Target, a C-type lectin domain-containing protein from Lates calcarifer: QDKSLSVNLTKTSFCPADWIRFNISCYLISTSKKSWDDSKQFCENEKAHLVIVSGTEEQRFLSSLGHNIWIGLNDKEKENVWKWVDGTEVTTTYWKNNQPDNGGSKGSTGEDCVHITDMSDLNNWNDLRCNDKLYFICEKILK

Starting design, a minibinder of 89 residues: MSEEEKFKELAKIIIKLAKKEAKKLIKELKKEFPDSEFEVNPFAIFWQIIAKIIDKLKNSDDEDDKALAGFLNKEVPKMIEELRELAKQ

Structure prediction before any mutation:
Amino acid sequence: QDKSLSVNLTKTSFCPADWIRFNISCYLISTSKKSWDDSKQFCENEKAHLVIVSGTEEQRFLSSLGHNIWIGLNDKEKENVWKWVDGTEVTTTYWKNNQPDNGGSKGSTGEDCVHITDMSDLNNWNDLRCNDKLYFICEKILK
Amino acid sequence: MSEEEKFKELAKIIIKLAKKEAKKLIKELKKEFPDSEFEVNPFAIFWQIIAKIIDKLKNSDDEDDKALAGFLNKEVPKMIEELRELAKQ
């Protein structure tokens, strides 16, 4: 009896339909552009979160999926204190050269949200106005 | 050729190209991450490619591009759903 249950569990799909499995996580690539906050809410409605980058292998994978996509990093609570959507502070970062620049020479103030910009370089994070509309990636870690 | 027939022919070409690009990306990901547990339904990537194409057409100054974007947004989901059902048989 226990063997048949075990065999059944090894045959089940790990991720929901149309989600991408990479190791222990499931990822959904958005098909619409949303603000950072709307992207966060969309992922939460899917019982997921805006993607949290845990290491170099995941960063390479995400960079291969698309460019100009929101990730779950922001400094909205306190300027220059970068936190993931789960409340933890960032440890390993992949900023572009000269980033974060909080609006650059011509930008508006308050570039508090982070997106992936370019797959040709692993260091491809840029801060951007949270109201800009971008594609995004949701992540779900099945526990 | 009618405008509808023109859009159907253009849509077939775009769908074919999007399928090709989705398969290419999956093949490249499997090569780049050979030791990783990687599972993907090609439609997960296909939809994003189609969404990007529609977005570019919507933002074009060309009225024919905008009309094609509307046609694709309406018809592509129907065509792909039919293909998914057939693939299950």

The site on the target has a nonpolar middle made of Ile20, Phe22, Ile29 and Phe61. Around it lie the charged Asp18, Arg21, Lys33, Glu57 and Arg60, along with Asn23, Thr31, Ser64 and Tyr135. The starting binder meets this surface mainly with the end of its first helix, its second helix and the loop between them, which pairs backbone to backbone with target Arg21 and Asn23.

Every structure and binding outcome here is a computed prediction, with no experimental measurement behind it. Each trial edits the best design so far and is compared with it.

## Trial 1: Position 39

What happens with threonine in place of Glu39, in the binder's loop?

Result: Computed binding goes down sharply, and the starting design stays. Glu39 lies against target Arg21 and forms a salt bridge with it, whereas threonine keeps only the backbone hydrogen bond. Binder Glu32 also loses its hydrogen bond to target Ser64. Losing the charge pair plausibly matters in this design, though the shifts elsewhere may contribute.

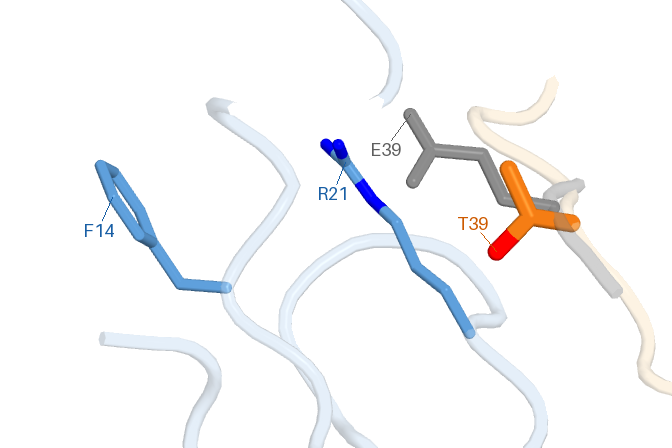
Threonine in place of binder Glu39 near target Phe14 and Arg21, with the old side chain gray, the new one orange and the target's residues blue. Each close-up shows one of several predicted models, with close polar atoms joined by dashes; some don't hold up in repeat predictions, and the text doesn't count them.

## Trial 2: Positions 37 and 48

How does the binder fare with lysine in place of Glu37 in the loop and histidine in place of Gln48 in the second helix?

Result: Computed binding goes up, and both edits are carried forward. Position 37 trades a salt bridge with target Arg21 for one with target Glu57, keeping its backbone pairing with Asn23. Histidine preserves the glutamine's contact with target Ile29, while adding contact with Tyr135 and a hydrogen bond to the backbone of Ser30. A polar ring seems suited to that mixed surface, but the gain cannot be assigned to either edit alone.

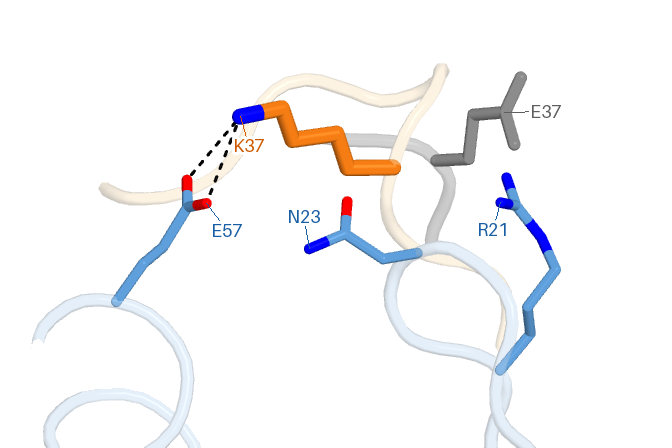
Lysine in place of binder Glu37, with target Arg21, Asn23 and Glu57.

## Trial 3: Position 40

What does leucine in place of Val40 do in the binder's loop?

Result: The edit is predicted to be very harmful and is dropped. Valine rests against target Ile20, while the longer leucine only grazes Ile20 and Arg21. Binder Lys37 also loses its salt bridge to target Glu57 and ends up near the like charge of Arg21. The loop may need valine's compact shape to sit properly.

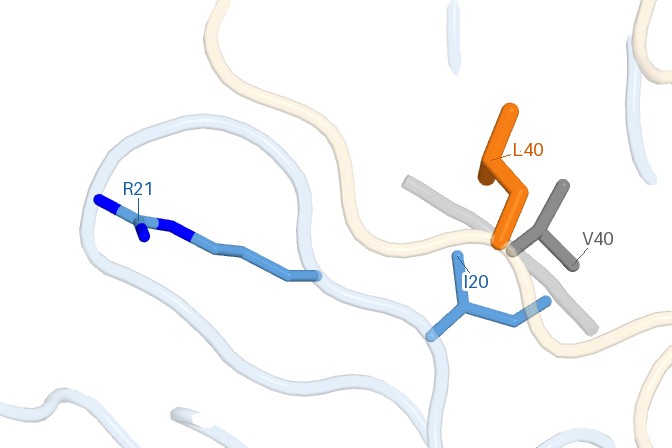
Leucine in place of binder Val40, with target Ile20 and Arg21.

## Trial 4: Position 38

What follows from leucine in place of Phe38, in the same binder loop?

Result: This edit is predicted to be helpful, and it joins the best design so far. Phenylalanine presses on target Ile20 and Phe61, whereas leucine makes only light contact with Ile20, Arg21, Phe22 and Phe61. The contacts do not explain the gain, although a smaller nonpolar side chain may be easier to accommodate.

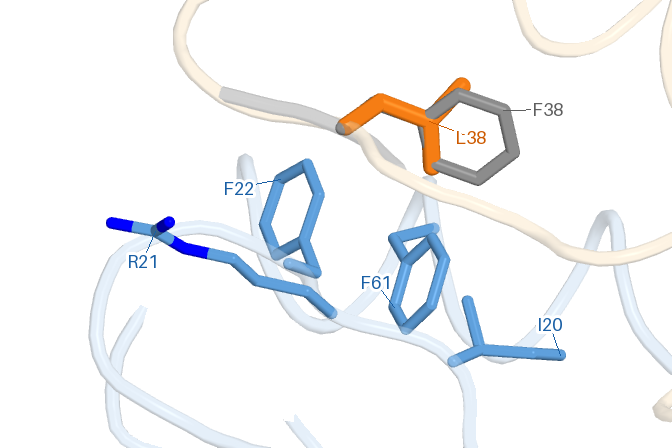
Leucine in place of binder Phe38, with target Ile20, Arg21, Phe22 and Phe61.

## Trial 5: Positions 32 and 39

What if the binder has methionine in place of Glu32 in its first helix and leucine in place of Glu39 in its loop?

Result: Computed binding falls steeply, and neither edit is kept. Glu32 had a salt bridge to target Arg60 and a hydrogen bond to Ser64, while binder Glu39 lay along target Arg21. The variant cannot be placed reliably on the target, so its new contacts are unknown, as is each edit's share of the loss.

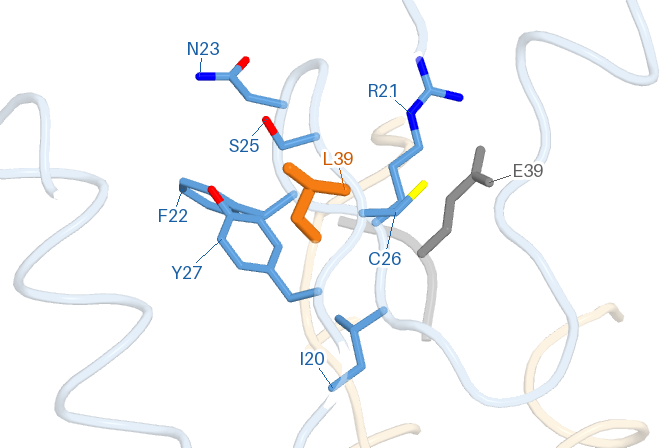
Leucine in place of binder Glu39, laid onto the earlier design's pose, with target Ile20, Arg21, Phe22, Asn23, Ser25, Cys26 and Tyr27.

## Trial 6: Positions 32 and 47

What comes of lysine in place of Glu32 and leucine in place of Trp47, in the binder's first and second helices?

Result: Computed binding stays about level, and the pair is not adopted. Lysine keeps the hydrogen bond to target Ser64 but gives up the salt bridge to Arg60. At binder position 47, both side chains only skim target Asp18 and Thr31. The edits could each be neutral, or their effects could cancel.

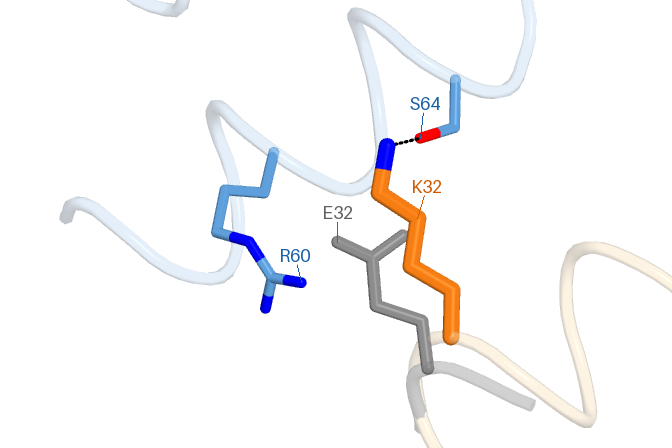
Lysine in place of binder Glu32, with target Arg60 and Ser64.

## Trial 7: Position 43

What is the effect of glutamine in place of Phe43, in the binder's second helix?

Result: The edit is predicted to be harmless, but brings no clear gain and is not kept. Both the aromatic ring and the polar amide make only marginal contact with target Asp18, which suggests that this position contributes little to the interface.

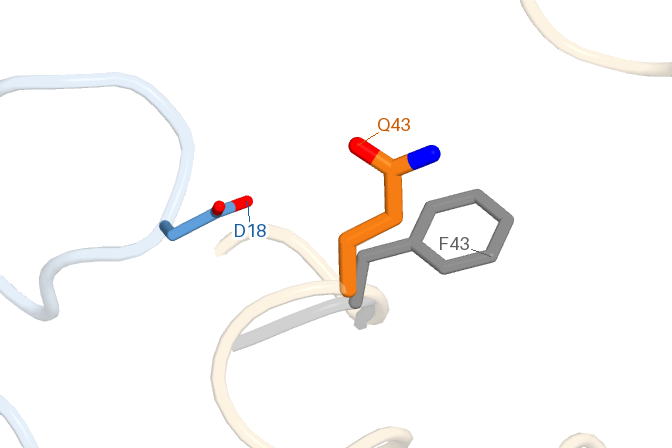
Glutamine in place of binder Phe43, with target Asp18.

## Trial 8: Position 40

How does the binder's loop respond to arginine in place of Val40?

Result: There is a large drop in computed binding, so valine stays. Valine sits against target Ile20, and with arginine the prediction finds no dependable arrangement of the complex. A long, charged side chain probably fits poorly on that nonpolar spot, in line with the size limit suggested by leucine.

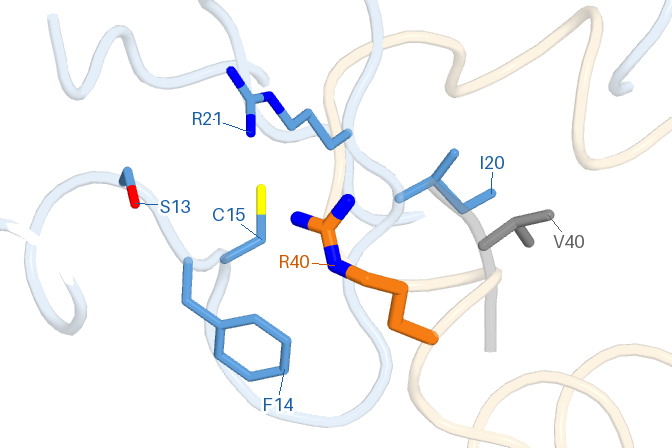
Arginine in place of binder Val40, laid onto the earlier design's pose, with target Ser13, Phe14, Cys15, Ile20 and Arg21.

## Trial 9: Position 39

What does threonine in place of Glu39 do now that the binder carries Lys37, Leu38 and His48?

Result: Computed binding hardly moves, and Glu39 stays. Threonine again keeps the backbone hydrogen bond to target Arg21 and loses the side-chain contact. In the best design so far, however, Glu39 has no salt bridge to lose, which may explain the difference from trial 1. An edit's effect can depend on its neighbours.

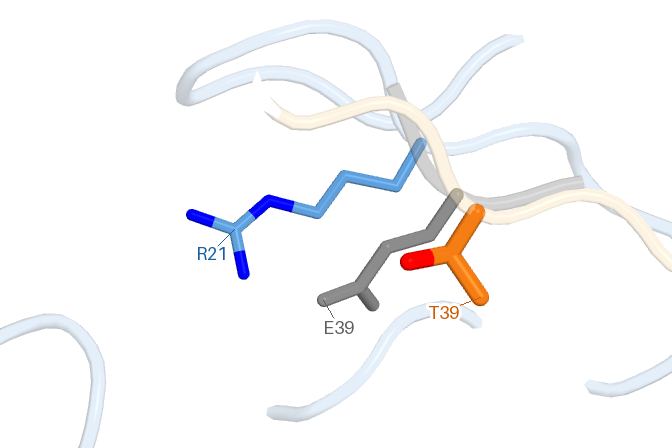
Threonine in place of binder Glu39, with target Arg21.

## Trial 10: Position 51

What happens with leucine in place of Ala51, in the binder's second helix?

Result: Computed binding goes down a long way, and the edit is discarded. Alanine nestles against target Thr31 while its backbone hydrogen-bonds to Tyr135. Leucine still touches Thr31, but that bond disappears, as does the one from binder His48 to target Ser30. The added bulk likely keeps the helix from seating closely.

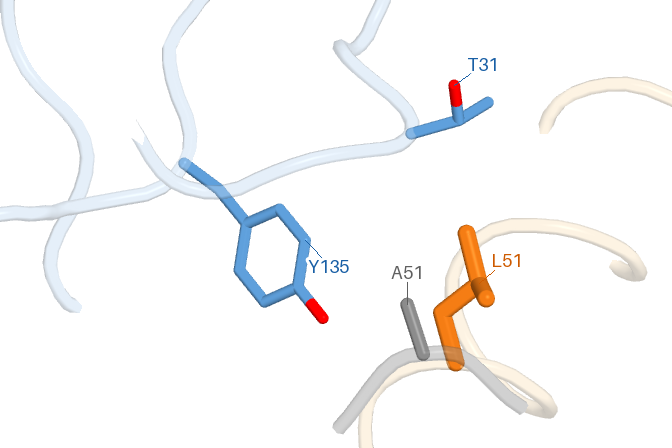
Leucine in place of binder Ala51, with target Thr31 and Tyr135.

## Trial 11: Position 39

How does glutamine in place of Glu39 fare in the binder's loop?

Result: It is predicted to be neutral and is not carried forward. Glutamine resembles glutamate without the charge, and it keeps both the backbone bond and the packing with target Arg21. The negative charge appears dispensable in this design.

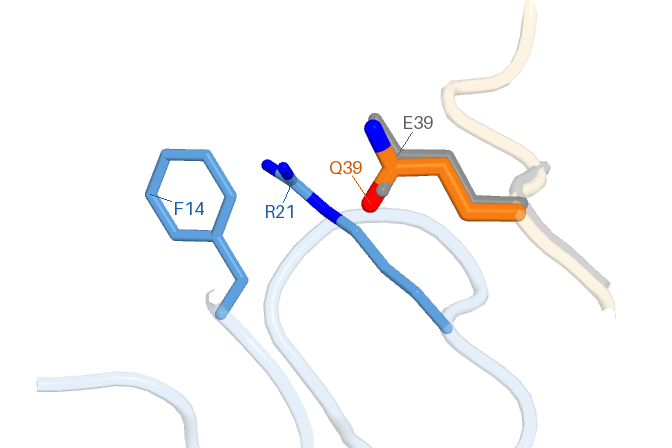
Glutamine in place of binder Glu39, with target Phe14 and Arg21.

## Trial 12: Positions 40 and 48

What about isoleucine in place of Val40 in the binder's loop, together with leucine in place of His48 in its second helix?

Result: The pair is predicted to be strongly harmful and is set aside. Isoleucine has only a faint version of valine's contact with target Ile20. Leucine still meets target Ile29 and reaches Leu65 and His67, but loses the contact with Tyr135 and cannot make histidine's hydrogen bond to Ser30. Either edit, or both, could account for the loss.

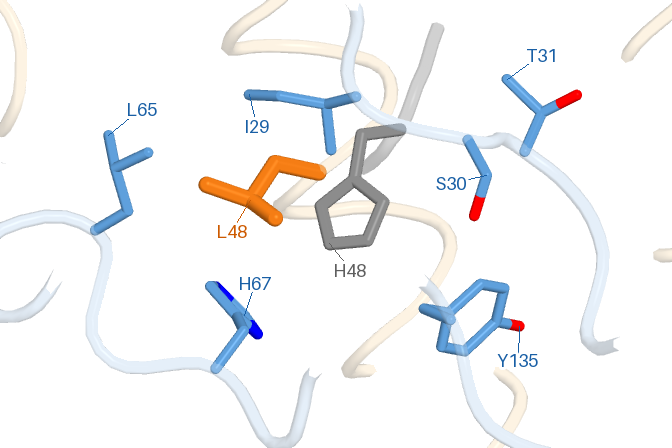
Leucine in place of binder His48, with target Ile29, Ser30, Thr31, Leu65, His67 and Tyr135.

## Trial 13: Positions 52 and 55

What follows from glutamine in place of Lys52 and histidine in place of Asp55, both in the binder's second helix?

Result: Computed binding goes down, so both original residues stay. Glutamine lies against target Tyr135 as lysine did. Histidine touches target Lys33 but lacks aspartate's salt bridge to it. That lost charge pair is the likelier cause, though the trial does not separate the edits.

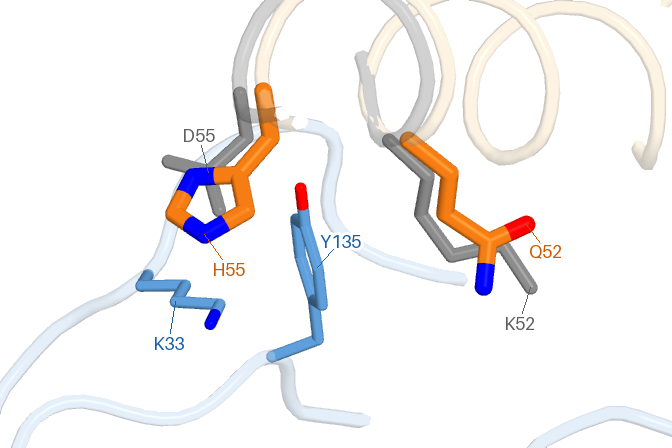
Histidine in place of binder Asp55 and glutamine in place of binder Lys52, with target Lys33 and Tyr135.

## Trial 14: Position 39

What if the binder's loop has valine in place of Glu39?

Result: Computed binding is essentially unchanged, and the edit is not kept. Although nonpolar and branched, valine maintains the backbone hydrogen bond and still leans on target Arg21, whose side chain has a nonpolar stretch that could suit it.

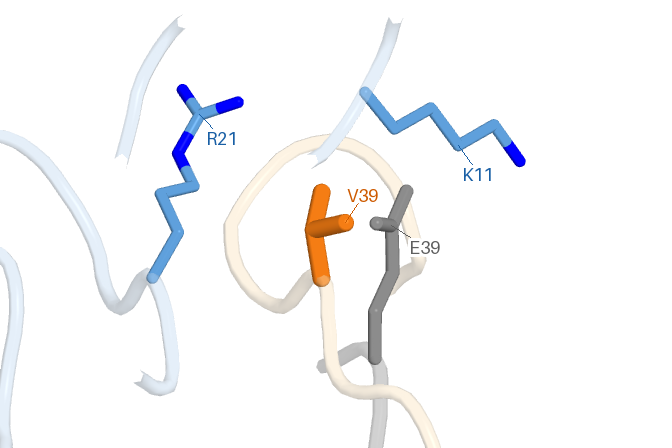
Valine in place of binder Glu39, with target Lys11 and Arg21.

## Trial 15: Position 43

How does the binder's second helix take asparagine in place of Phe43?

Result: The swap is predicted to be harmless, and the best design so far stands. Asparagine, like phenylalanine, scarcely reaches target Asp18. Together with the glutamine trial, this suggests that the interface needs no aromatic ring here.

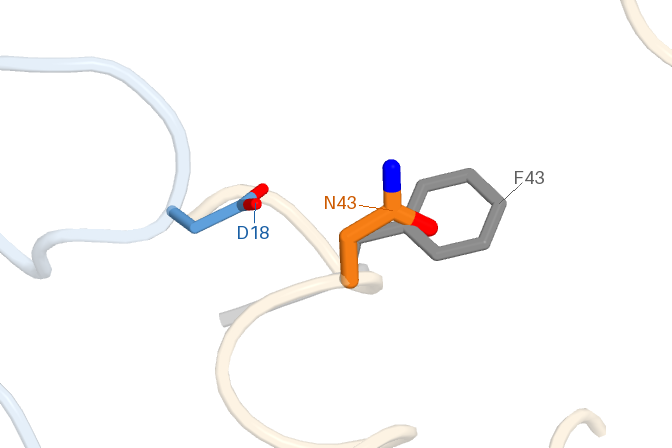
Asparagine in place of binder Phe43, with target Asp18.

## Trial 16: Position 25

What does methionine in place of Leu25 do in the binder's first helix?

Result: Computed binding holds steady, and leucine stays. Leucine only brushes target Ser64 and Leu65, while the longer, flexible methionine settles against Leu65. An added nonpolar contact does not necessarily improve the prediction.

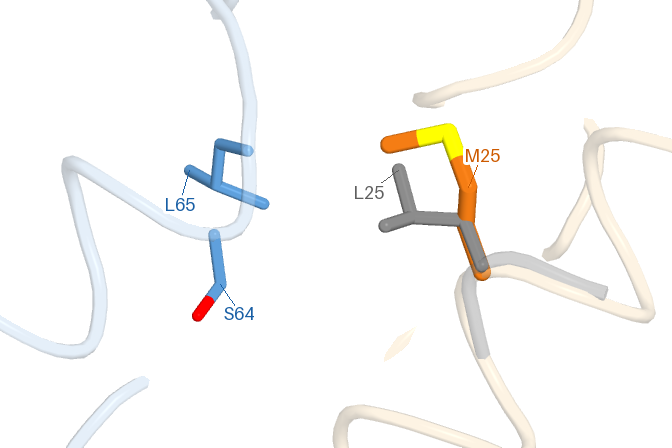
Methionine in place of binder Leu25, with target Ser64 and Leu65.

## Trial 17: Position 39

What is the effect of alanine in place of Glu39, in the binder's loop?

Result: Little changes in computed binding, and the edit is left out. Alanine gives up the packing along target Arg21 but retains the backbone hydrogen bond. In this design the backbone pairing seems to matter more than the side chain.

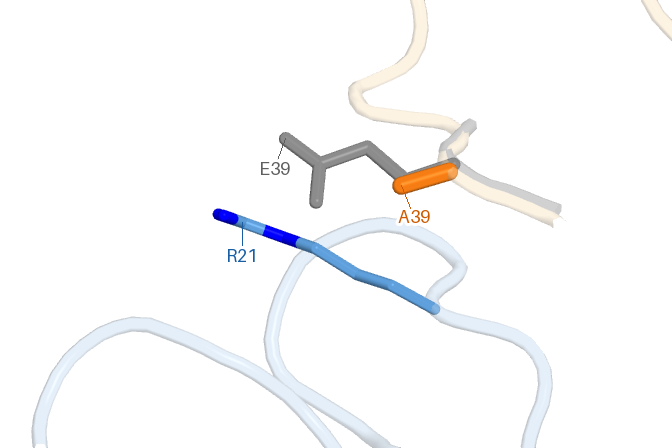
Alanine in place of binder Glu39, with target Arg21.

## Trial 18: Position 32

What happens with lysine in place of Glu32 on its own, in the binder's first helix?

Result: Computed binding goes up, and the edit is kept. Lysine holds the hydrogen bond to target Ser64 while losing the packing and salt bridge with Arg60. Binder Ser36 now meets target Phe22, and binder Lys37 leaves target Glu57 to lie on Arg21 and add a backbone hydrogen bond to Asn23. The loop may sit better, but similar shifts occur in neutral trials, so the contacts do not fully explain the gain. Comparison with trial 6 suggests that leucine in place of binder Trp47 cancels the benefit.

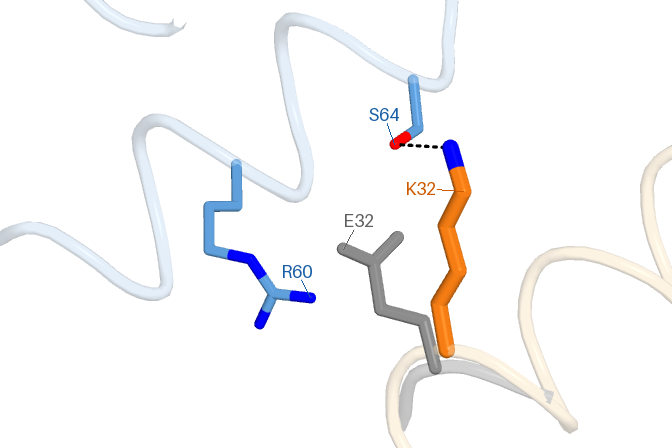
Lysine in place of binder Glu32, with target Arg60 and Ser64.

## The best design and what the predictions favor

The best design overall comes from trial 18, with computed binding far above that of the start. It has lysine in place of Glu32, lysine in place of Glu37, leucine in place of Phe38 and histidine in place of Gln48.

Final sequence: MSEEEKFKELAKIIIKLAKKEAKKLIKELKKKFPDSKLEVNPFAIFWHIIAKIIDKLKNSDDEDDKALAGFLNKEVPKMIEELRELAKQ

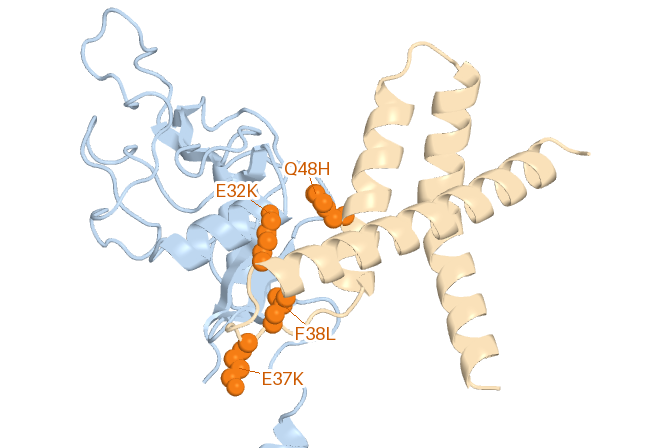
The whole final complex, with the target pale blue, the binder pale orange and the side chains that differ from the start as orange spheres.

The predictions favor a binder loop that pairs its backbone with target Asn23 and Arg21 through positions 37 and 39. Around that pairing, binder Phe33 covers target Phe22 and Phe61, and a compact valine at binder position 40 rests on target Ile20. Leucine is preferred to phenylalanine at binder position 38, and lysine to glutamate at 32, beside target Ser64. Lysine at binder position 37 is supported only in combination with His48.

Along the second helix, the predictions favor a close fit with specific polar contacts: a histidine at 48 that hydrogen-bonds to target Ser30, a small alanine at 51 against target Thr31, and probably an acidic residue at 55 facing target Lys33. Binder Trp47 seems worth keeping despite its light contact.

Binder position 43 accepts polar side chains, and 25 accepts methionine. Position 39 tolerates several replacements, but glutamate is the safer choice where it forms a salt bridge with target Arg21. The changes to avoid are larger side chains at binder positions 40 and 51 and, on the less certain evidence of paired edits, nonpolar replacements at 48 or at 32 and 39 together.